Substitutions in a minibinder against a Cellvibrionales thioesterase

A tyrosine on a β-strand is the most distinctive residue of this site on the target, a thioesterase from Cellvibrionales. Charged and hydrophobic side chains surround it on neighbouring strands, and a histidine-bearing loop lies to one side. All structures and binding outcomes described here are computed, and none has been measured.

Target sequence: MSRNAVTTEATVAGFNELLGIQLCGYKNGVYRLELAVGPQHLHRAGSVHGGVFLALLDTVMSRSVQSDSPGVSPAPTMQLSGNFFRPLAKGRIYAEGRVINRSRKTAVAEGKLFDAQHRLLAQGGAVFLVTERKPLA

Starting binder, 71 residues: SLSEEEFDKLYELYKKWRKEGLSYDEIREKFKKLYGKYFSEEELEELMDRLVRRWFREGGGMTDDDYRRNQ

In silico complex, binder last:
């Protein structure tokens, strides 16, 4: 692999790469992703920052919307909420997202975050503005 | 320490027990009883982490509903 290819992919990936989000894909109505917890994810008290949980919830739900309706690109998140149940200081976070309702211009999704012991860390919901995906020129 | 072939065999047991409805803790205890003299507590935790990650990446569910026998 050339150094240029890696640099280009990292630059294009942006926020997902900054956090280290690993996309696992869409299967049986559920989008999956994971994150290996590192020092960059922790707040001063030593647990994963709530903003990281929200980022994972937003990403997994947005991806589930994109996967549920190919050719549709979620525009900006209209609403995002999360409930945080359990802190985590190390290991992996496993995220699941799925669409629970669709209308002509909006989609509602739910997301859940789990630790390696299947314990629920967080859950959330989001509303997305749904627009047709524009092909790249 | 484990070969890919040895891990694959343990993963088949993990999948079987998940589909039978066993919890994470129940599966961990089964592995501890069967193989505990071969694994430190740290090694057992690493094994469980690896099994869960593979289960998840293959589309396995993380909630109680996901370990029912019928999928």
């Amino acid at each position: 692999m050339s150094r240029n290819a890696v640099t280009t992919e990292a630059t294009v990936a942006g926020f997902n790469e900054l956090l280290g989000i690993q996309l696992c894909g869409y299967k049986n109505g559920v989008y999956r992703l994971e994150l290996a917890v590192g020092p960059q994810h922790l707040h001063r008290a030593g647990s994963v920052h709530g903003g990281v949980f929200l980022a994972l919830l937003d990403t997994v739900m947005s991806r589930s919307v994109q996967s549920d309706s190919p050719g549709v690109s979620p525009a900006p998140t209209m609403q995002l909420s999360g409930n945080f149940f359990r802190p985590l200081a190390k290991g992996r976070i496993y995220a699941e997202g799925r669409v629970i309702n669709r209308s002509r211009k909006t989609a509602v999704a739910e997301g859940k975050l789990f630790d390696a012991q299947h314990r629920l860390l967080a859950q959330g919901g989001a509303v997305f503005l749904v627009t047709e995906r524009k092909p790249l020129a | 320490s484990l070969s890919e072939e040895e891990f694959d065999k343990l993963y088949e047991l993990y999948k079987k027990w998940r589909k039978e409805g066993l919890s994470y803790d129940e599966i961990r205890e089964k592995f501890k009883k069967l193989y505990g003299k071969y694994f430190s507590e740290e090694e057992l935790e690493e094994l469980m982490d690896r099994l869960v990650r593979r289960w998840f990446r293959e589309g396995g569910g993380m909630t109680d509903d996901d370990y029912r026998r019928n999928q």

In the starting model, helix 3 of the binder lies across the target's strands. Binder F56 rests against target C24, R32, L33, Y94 and A95, while binder R53 and R57 form salt bridges with target E34. In the loop that follows, binder M62 contacts target Y94, E96, F114 and H118. Each variant is made from the current lead, initially the starting design, and is compared with it.

(1) The substitutions R to Q at position 18, E to N at 58, G to N at 60 and M to E at 62 send computed binding sharply down. Binder E62 gains a salt bridge with target K112, but it gives up the methionine's contacts with Y94, F114 and H118 and sits near the like-charged E96. Binder positions 14 and 18 also lose their hydrogen bonds to target H118. The new ion pair probably cannot repay these losses.

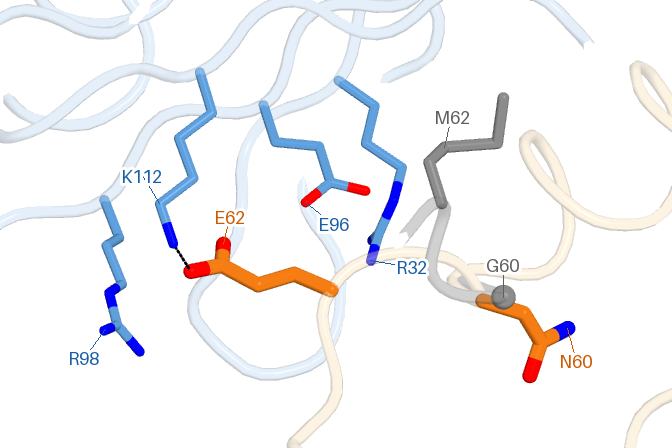
M to E at position 62 and G to N at 60 near target R32, E96 and K112, with the old binder overlaid on the new pose (old side chains gray, new ones orange, target residues blue). Dashes in these pictures mark polar contacts in a single prediction; a bond that most other predictions lack is treated as absent in the text.

(2) Y to E at position 24, with E to R at 58, is expected to reduce affinity greatly. The variant cannot be placed reliably on the target. In the current lead, binder Y24 of helix 2 leans against target Q117 and H118, and E58 hydrogen-bonds to K27 through backbone. Glutamate would offer the histidine loop little of the tyrosine's flat surface.

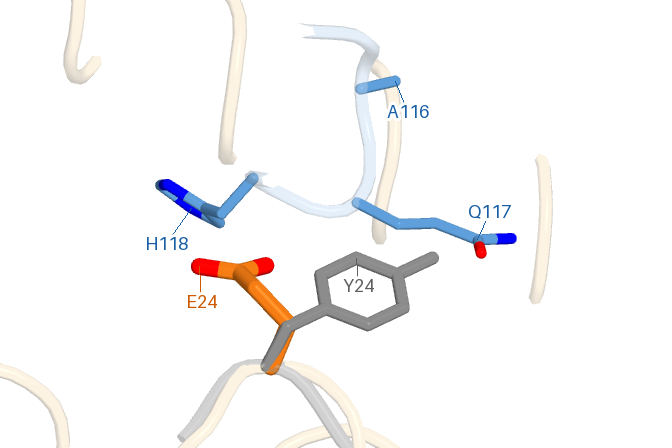
Y to E at position 24, overlaid on the earlier pose beside target A116, Q117 and H118.

(3) Combining R to M at position 18, S to T at 40, G to F at 61 and T to N at 63 is predicted to be beneficial. Binder F61 now lies against target V30, and G60 gains a backbone hydrogen bond to target R32. Binder N63 keeps the contact with target F114, M18 only grazes H118 where arginine made a hydrogen bond, and T40 stays off the interface. Covering the valine is a plausible source of the gain, although no substitution is isolated. This variant becomes the current lead, with all four changes carried forward.

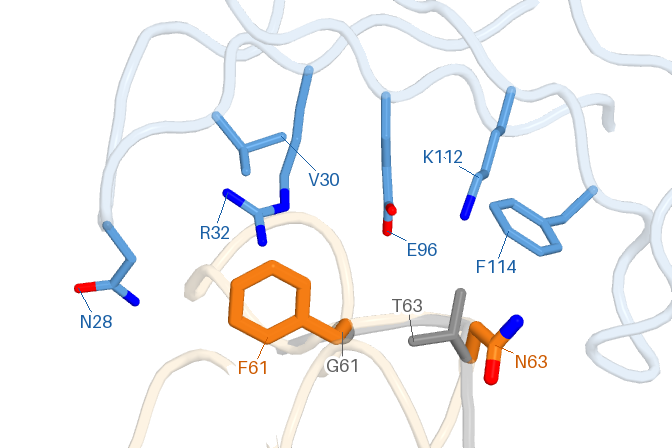
G to F at position 61 and T to N at 63, with target V30, R32, E96 and F114.

(4) With F to V at position 56, R to K at 57, G to R at 60 and M to V at 62, the variant ranks far lower. No dependable binding geometry emerges. Valine is short and branched near the backbone, so it probably reaches neither the strand surface under binder F56 nor the aromatic residues around M62. Binder R60 would also bring positive charge close to target R32.

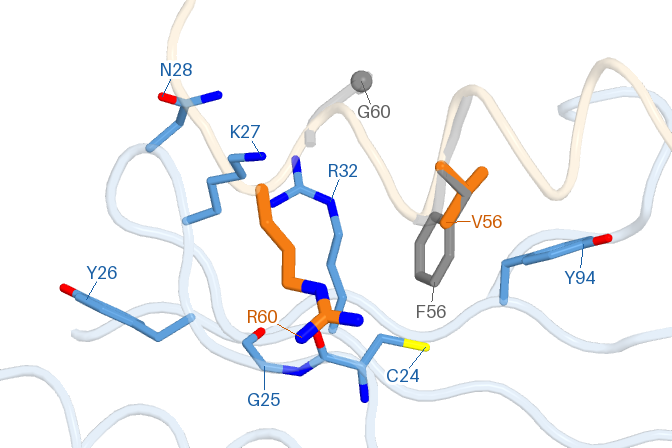
F to V at position 56 and G to R at 60, overlaid on the earlier pose near target C24, K27, R32 and Y94.

(5) After R to Q at position 53 and R to F at 57, predicted binding is reduced. Both helix 3 arginines had formed salt bridges with target E34. Binder Q53 still hydrogen-bonds to E34 and touches R92 and Y94, but it loses the bond to Q22, while F57 settles against target C24. Charge pairing with E34 appears to be worth more than the added nonpolar contact and the relief of repulsion from target R92.

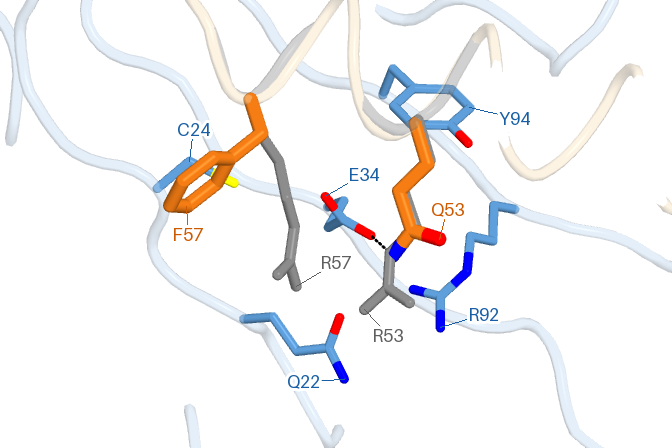
R to Q at position 53 and R to F at 57, with target Q22, C24, E34, R92 and Y94.

(6) G to R at position 60 and F to Q at 61 are together predicted to be strongly deleterious. The backbone hydrogen bond from binder position 60 to target R32 disappears, as does the contact of position 61 with V30. Farther away, binder Y24 and V52 separate from target H118. The loop may need both glycine's conformational freedom and a nonpolar neighbour to seat properly.

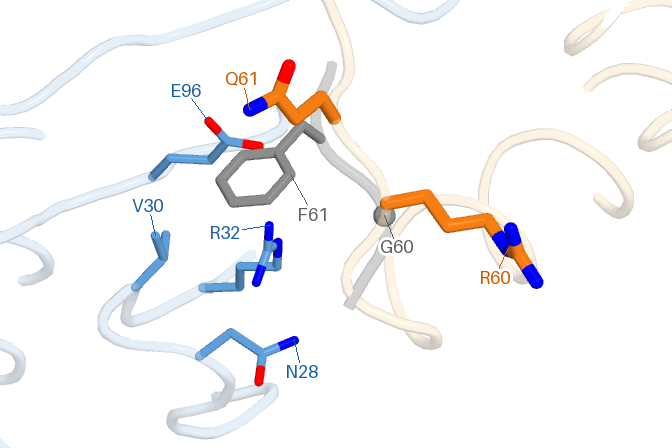
G to R at position 60 and F to Q at 61, with target N28, V30, R32 and E96.

(7) E to R at position 58, with F to M at 61, leaves predicted binding essentially unchanged. Binder R58 retains the backbone hydrogen bond to target K27, which may explain why a charge reversal is tolerated. Binder M61 covers target V30 as phenylalanine did, suggesting that a ring is not required. The result also points to position 24 as the likelier cause of the drop in variant 2. The current lead is retained.

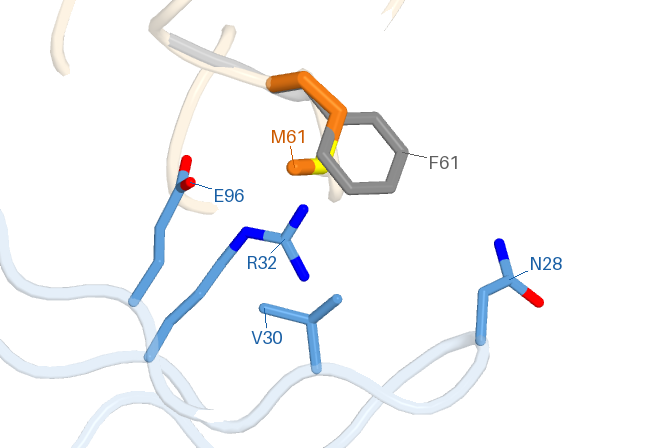
F to M at position 61, with target N28, V30, R32 and E96.

(8) Y to T at position 24, F to S at 56, M to H at 62 and D to Y at 66 lower computed binding steeply. The model yields no trustworthy complex. Three large, mostly nonpolar contact residues become smaller or more polar. Binder D66 in helix 4 had also formed salt bridges with target R98 and K112, which tyrosine cannot make. Any of these losses could contribute.

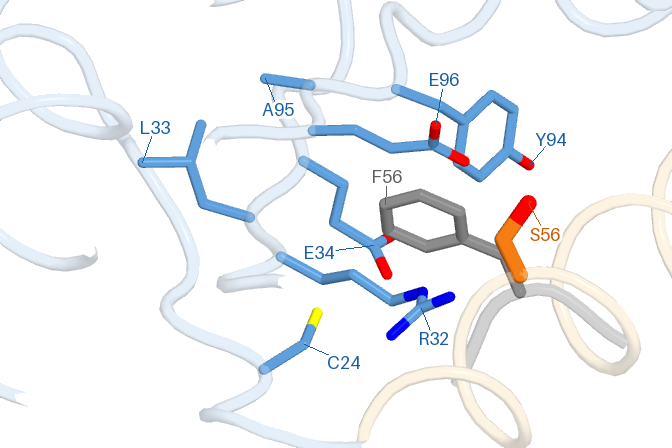
F to S at position 56, overlaid on the earlier pose near target C24, R32, Y94 and E96.

(9) The pair F to I at position 56 and M to L at 62 ranks much lower. Although both replacements are hydrophobic, the binder's placement becomes uncertain. In the current lead, binder F56 and M62 both touch target Y94 and E96. Branched side chains may fit there less well than a flat ring and a flexible thioether, so hydrophobicity alone seems insufficient.

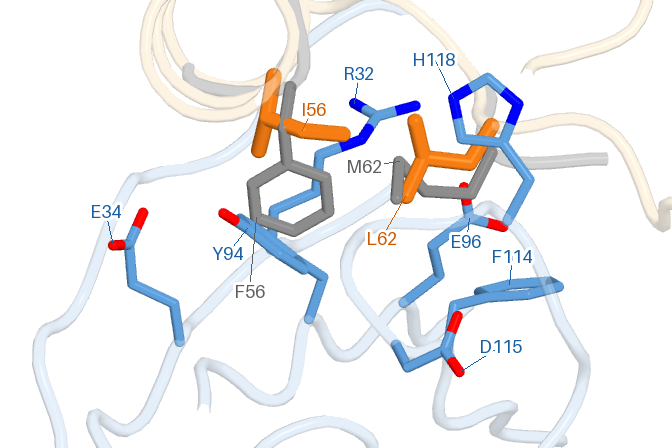
F to I at position 56 and M to L at 62, with target R32, Y94, E96, F114 and H118.

(10) For Y to Q at position 24, R to M at 53, F to S at 56 and E to M at 58, expected affinity falls markedly. There is no reliable pose from which to read new contacts. Methionine cannot reproduce the polar bonds of binder R53 to target Q22 and E34, and the rings that met target H118 and Y94 are both gone.

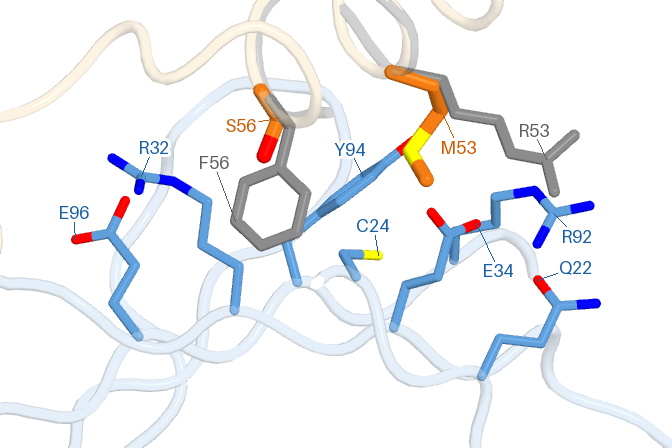
R to M at position 53 and F to S at 56, overlaid on the earlier pose near target Q22, R32, E34 and Y94.

(11) R to F at position 53, with F to L at 56, is predicted to be deleterious. The binder adopts a different pose, with F53 against target Q79 to S81 and G125 to V127. Binder L56 touches target E110 and G125 and makes a backbone hydrogen bond to N83. The relocation suggests that the original pair helps to specify the site around target E34 and Y94.

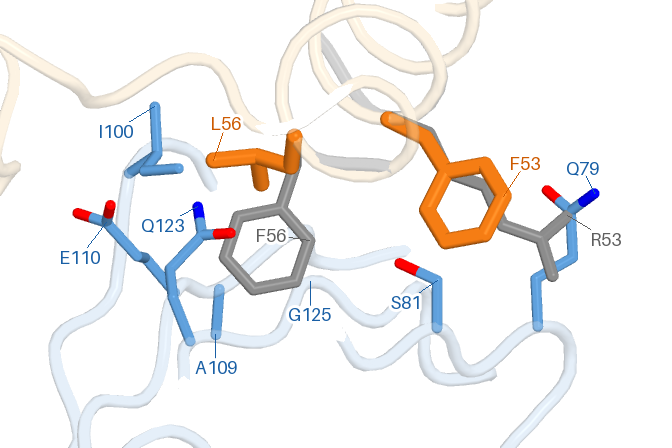
R to F at position 53 and F to L at 56 near target Q79, S81, E110 and G125, with the old binder overlaid on the new pose.

(12) V to F at position 52, F to Y at 56, G to N at 59 and R to M at 69 greatly reduce predicted binding. The docking is left unresolved. Binder V52 had fitted against target Y94, A116 and H118, where phenylalanine may be too bulky. Binder Y56 adds a hydroxyl that may not fit, and N59 could disturb the backbone hydrogen bond to target R32. Binder R69 had no lasting contact.

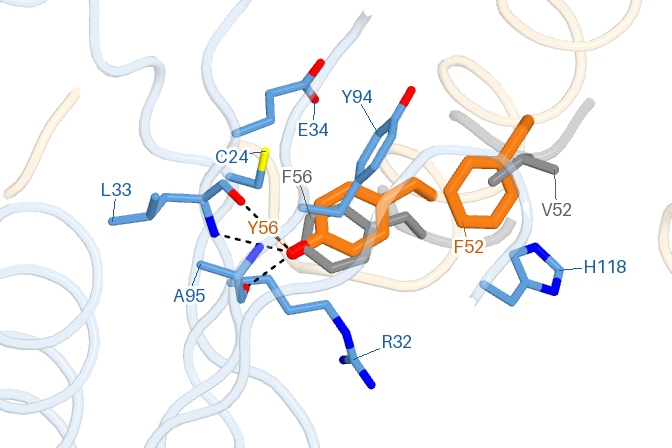
V to F at position 52 and F to Y at 56, with target R32, Y94, A95 and H118.

(13) Computed binding goes far down with Y to F at position 14, F to W at 56, M to L at 62 and D to E at 66. Binder W56 makes extensive contacts, including hydrogen bonds to target R32 and E96. However, binder L62 loses the backbone bonds to target E96 and H118, E66 loses the salt bridges with R98 and K112, and F14 cannot hydrogen-bond to H118. The larger ring evidently does not compensate, and it may itself displace the loop.

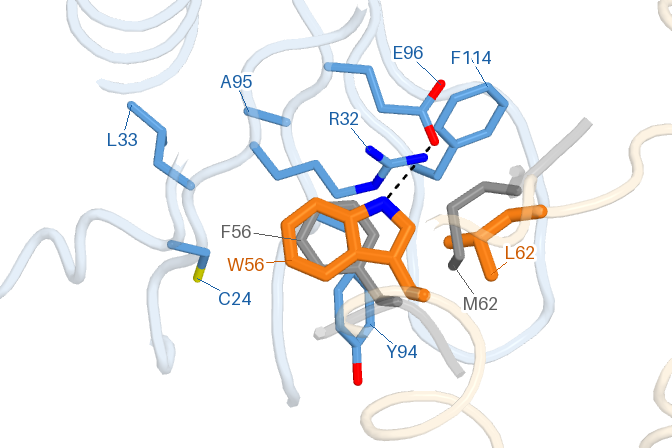
F to W at position 56 and M to L at 62, with target C24, R32, Y94, E96 and F114.

(14) Y to F at position 24, R to P at 53, F to Y at 56 and F to M at 61 are expected to reduce affinity severely. No well-defined complex is obtained. Proline removes the salt bridge with target E34 and probably distorts binder helix 3. Methionine at 61 was tolerated in variant 7, but the two aromatic exchanges cannot be judged separately from the proline.

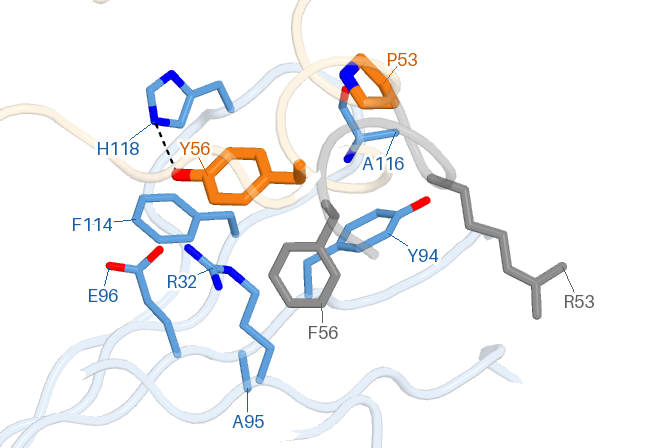
R to P at position 53 and F to Y at 56, with target R32, Y94, E96 and H118.

(15) A variant carrying F to D at position 56, E to Q at 58, N to L at 63 and D to V at 66 ranks far below the current lead. Its position on the target is indeterminate. Binder D56 would put a carboxylate near target E96, on a surface previously covered by a ring, while V66 cannot pair with target R98 or K112.

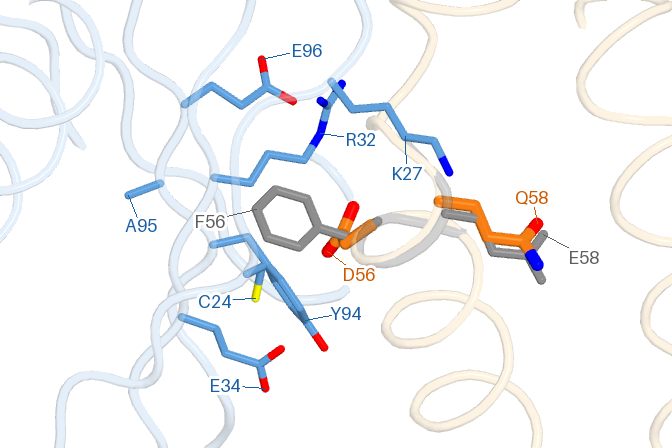
F to D at position 56 and E to Q at 58, overlaid on the earlier pose near target K27, R32, Y94 and E96.

(16) With L to K at position 13 and Y to H at 14, predicted binding is improved. Neither new helix 1 residue makes a lasting target contact, and the hydrogen bond from binder Y14 to target H118 is lost. The contacts do not explain the gain, though they indicate that this bond is dispensable. Both substitutions are carried forward in the new current lead.

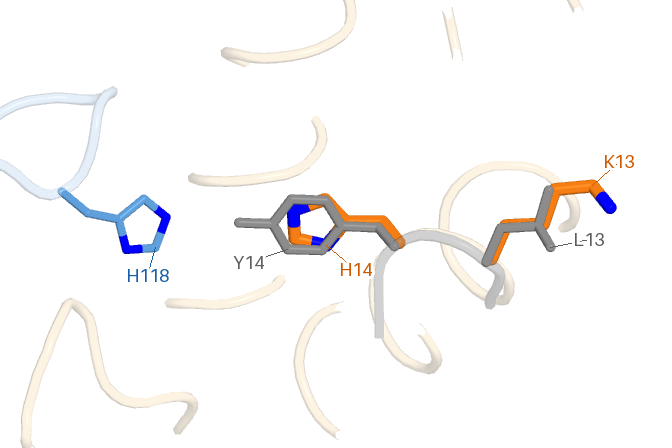
L to K at position 13 and Y to H at 14, with target H118.

(17) D to Y at position 49, G to E at 59, M to F at 62 and N to Y at 63 are predicted to be highly deleterious. The model settles on no credible arrangement. Binder G59 had made backbone hydrogen bonds to target N28 and R32, a close approach that a side chain may obstruct. Rings at binder positions 62 and 63 could also crowd target F114, whereas D49 had been only marginally in contact.

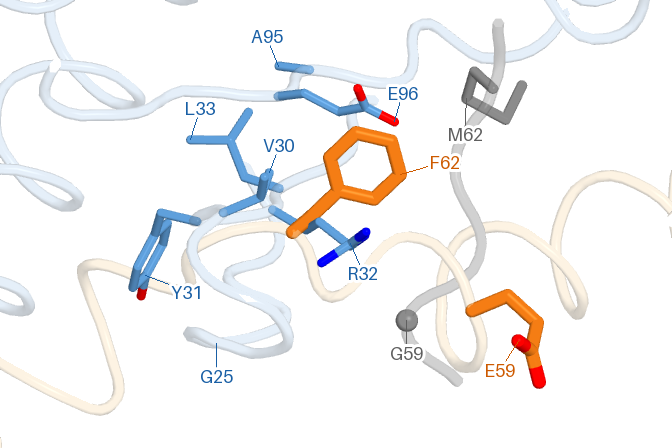
G to E at position 59 and M to F at 62, overlaid on the earlier pose near target V30, R32 and E96.

(18) The substitutions D to S at position 49, F to M at 56, R to Q at 57 and F to I at 61 bring a large fall in computed binding. The pose is too uncertain to interpret. Binder M56 lacks the flat face that met target R32 and Y94, Q57 cannot form a salt bridge with E34, and branched I61 may cover V30 differently.

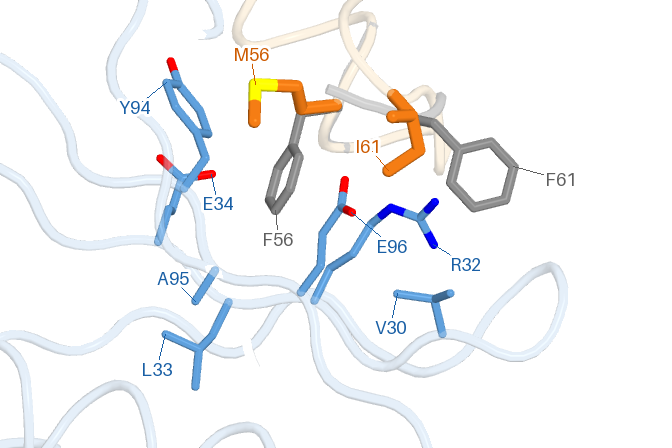
F to M at position 56 and F to I at 61, overlaid on the earlier pose near target V30, R32, E34 and Y94.

(19) G to D at position 59, with M to W at 62, ranks lower. The pose shifts, and binder W62 leaves target Y94, F114 and H118 to lie along E96 to R98 and E110 to K112. Binder positions 59 and 60 lose their backbone hydrogen bonds to the target. Binder F61 now reaches target Y94 and E96, and D49 pairs with R92, but these gains apparently fall short of restoring the original fit.

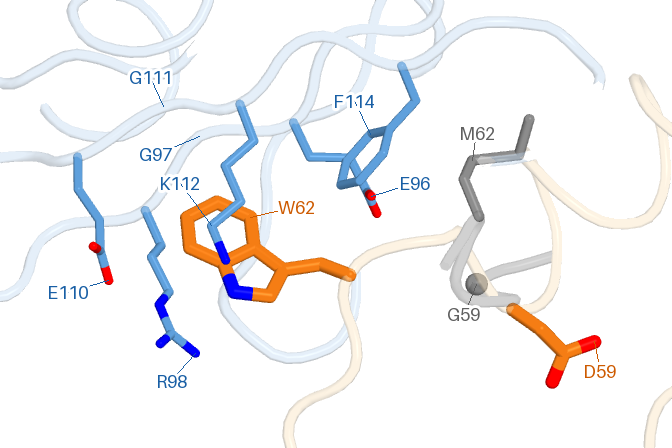
G to D at position 59 and M to W at 62 near target E96, R98, K112 and F114, with the old binder overlaid on the new pose.

The best design overall is variant 16, which ranks higher than the start and has a confidently predicted interface. It carries K13, H14, M18, T40, F61 and N63.

Final sequence: SLSEEEFDKLYEKHKKWMKEGLSYDEIREKFKKLYGKYFTEEELEELMDRLVRRWFREGGFMNDDDYRRNQ

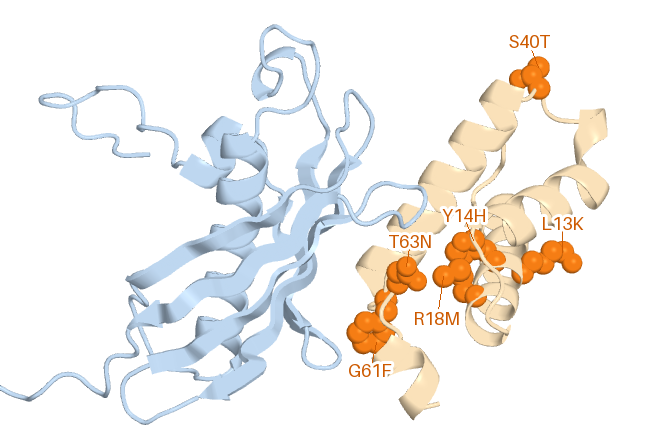
The final complex, with the target pale blue, the binder pale orange and the side chains that differ from the start shown as orange spheres.

The predictions favor a binder that surrounds target Y94 with closely fitted nonpolar residues: phenylalanine at position 56, methionine at 62 and a compact valine at 52. Every variant that replaces binder F56 or M62 ranks lower, although always in combination with other changes. Around this core, the models favor arginines at 53 and 57 for target E34, tyrosine at 24 for Q117 and H118, and aspartate at 66 for R98. In the binder loop, they favor glycines at 59 and 60 for backbone bonding to target R32, followed by phenylalanine or methionine at 61 to cover V30. Position 58, which bonds through backbone, appears tolerant, and the hydrogen bonds from helix 1 appear unnecessary. The changes to avoid, on these predictions, are polar, branched or oversized residues at 56 and 62, side chains on the loop glycines, and loss of the positive charges facing target E34.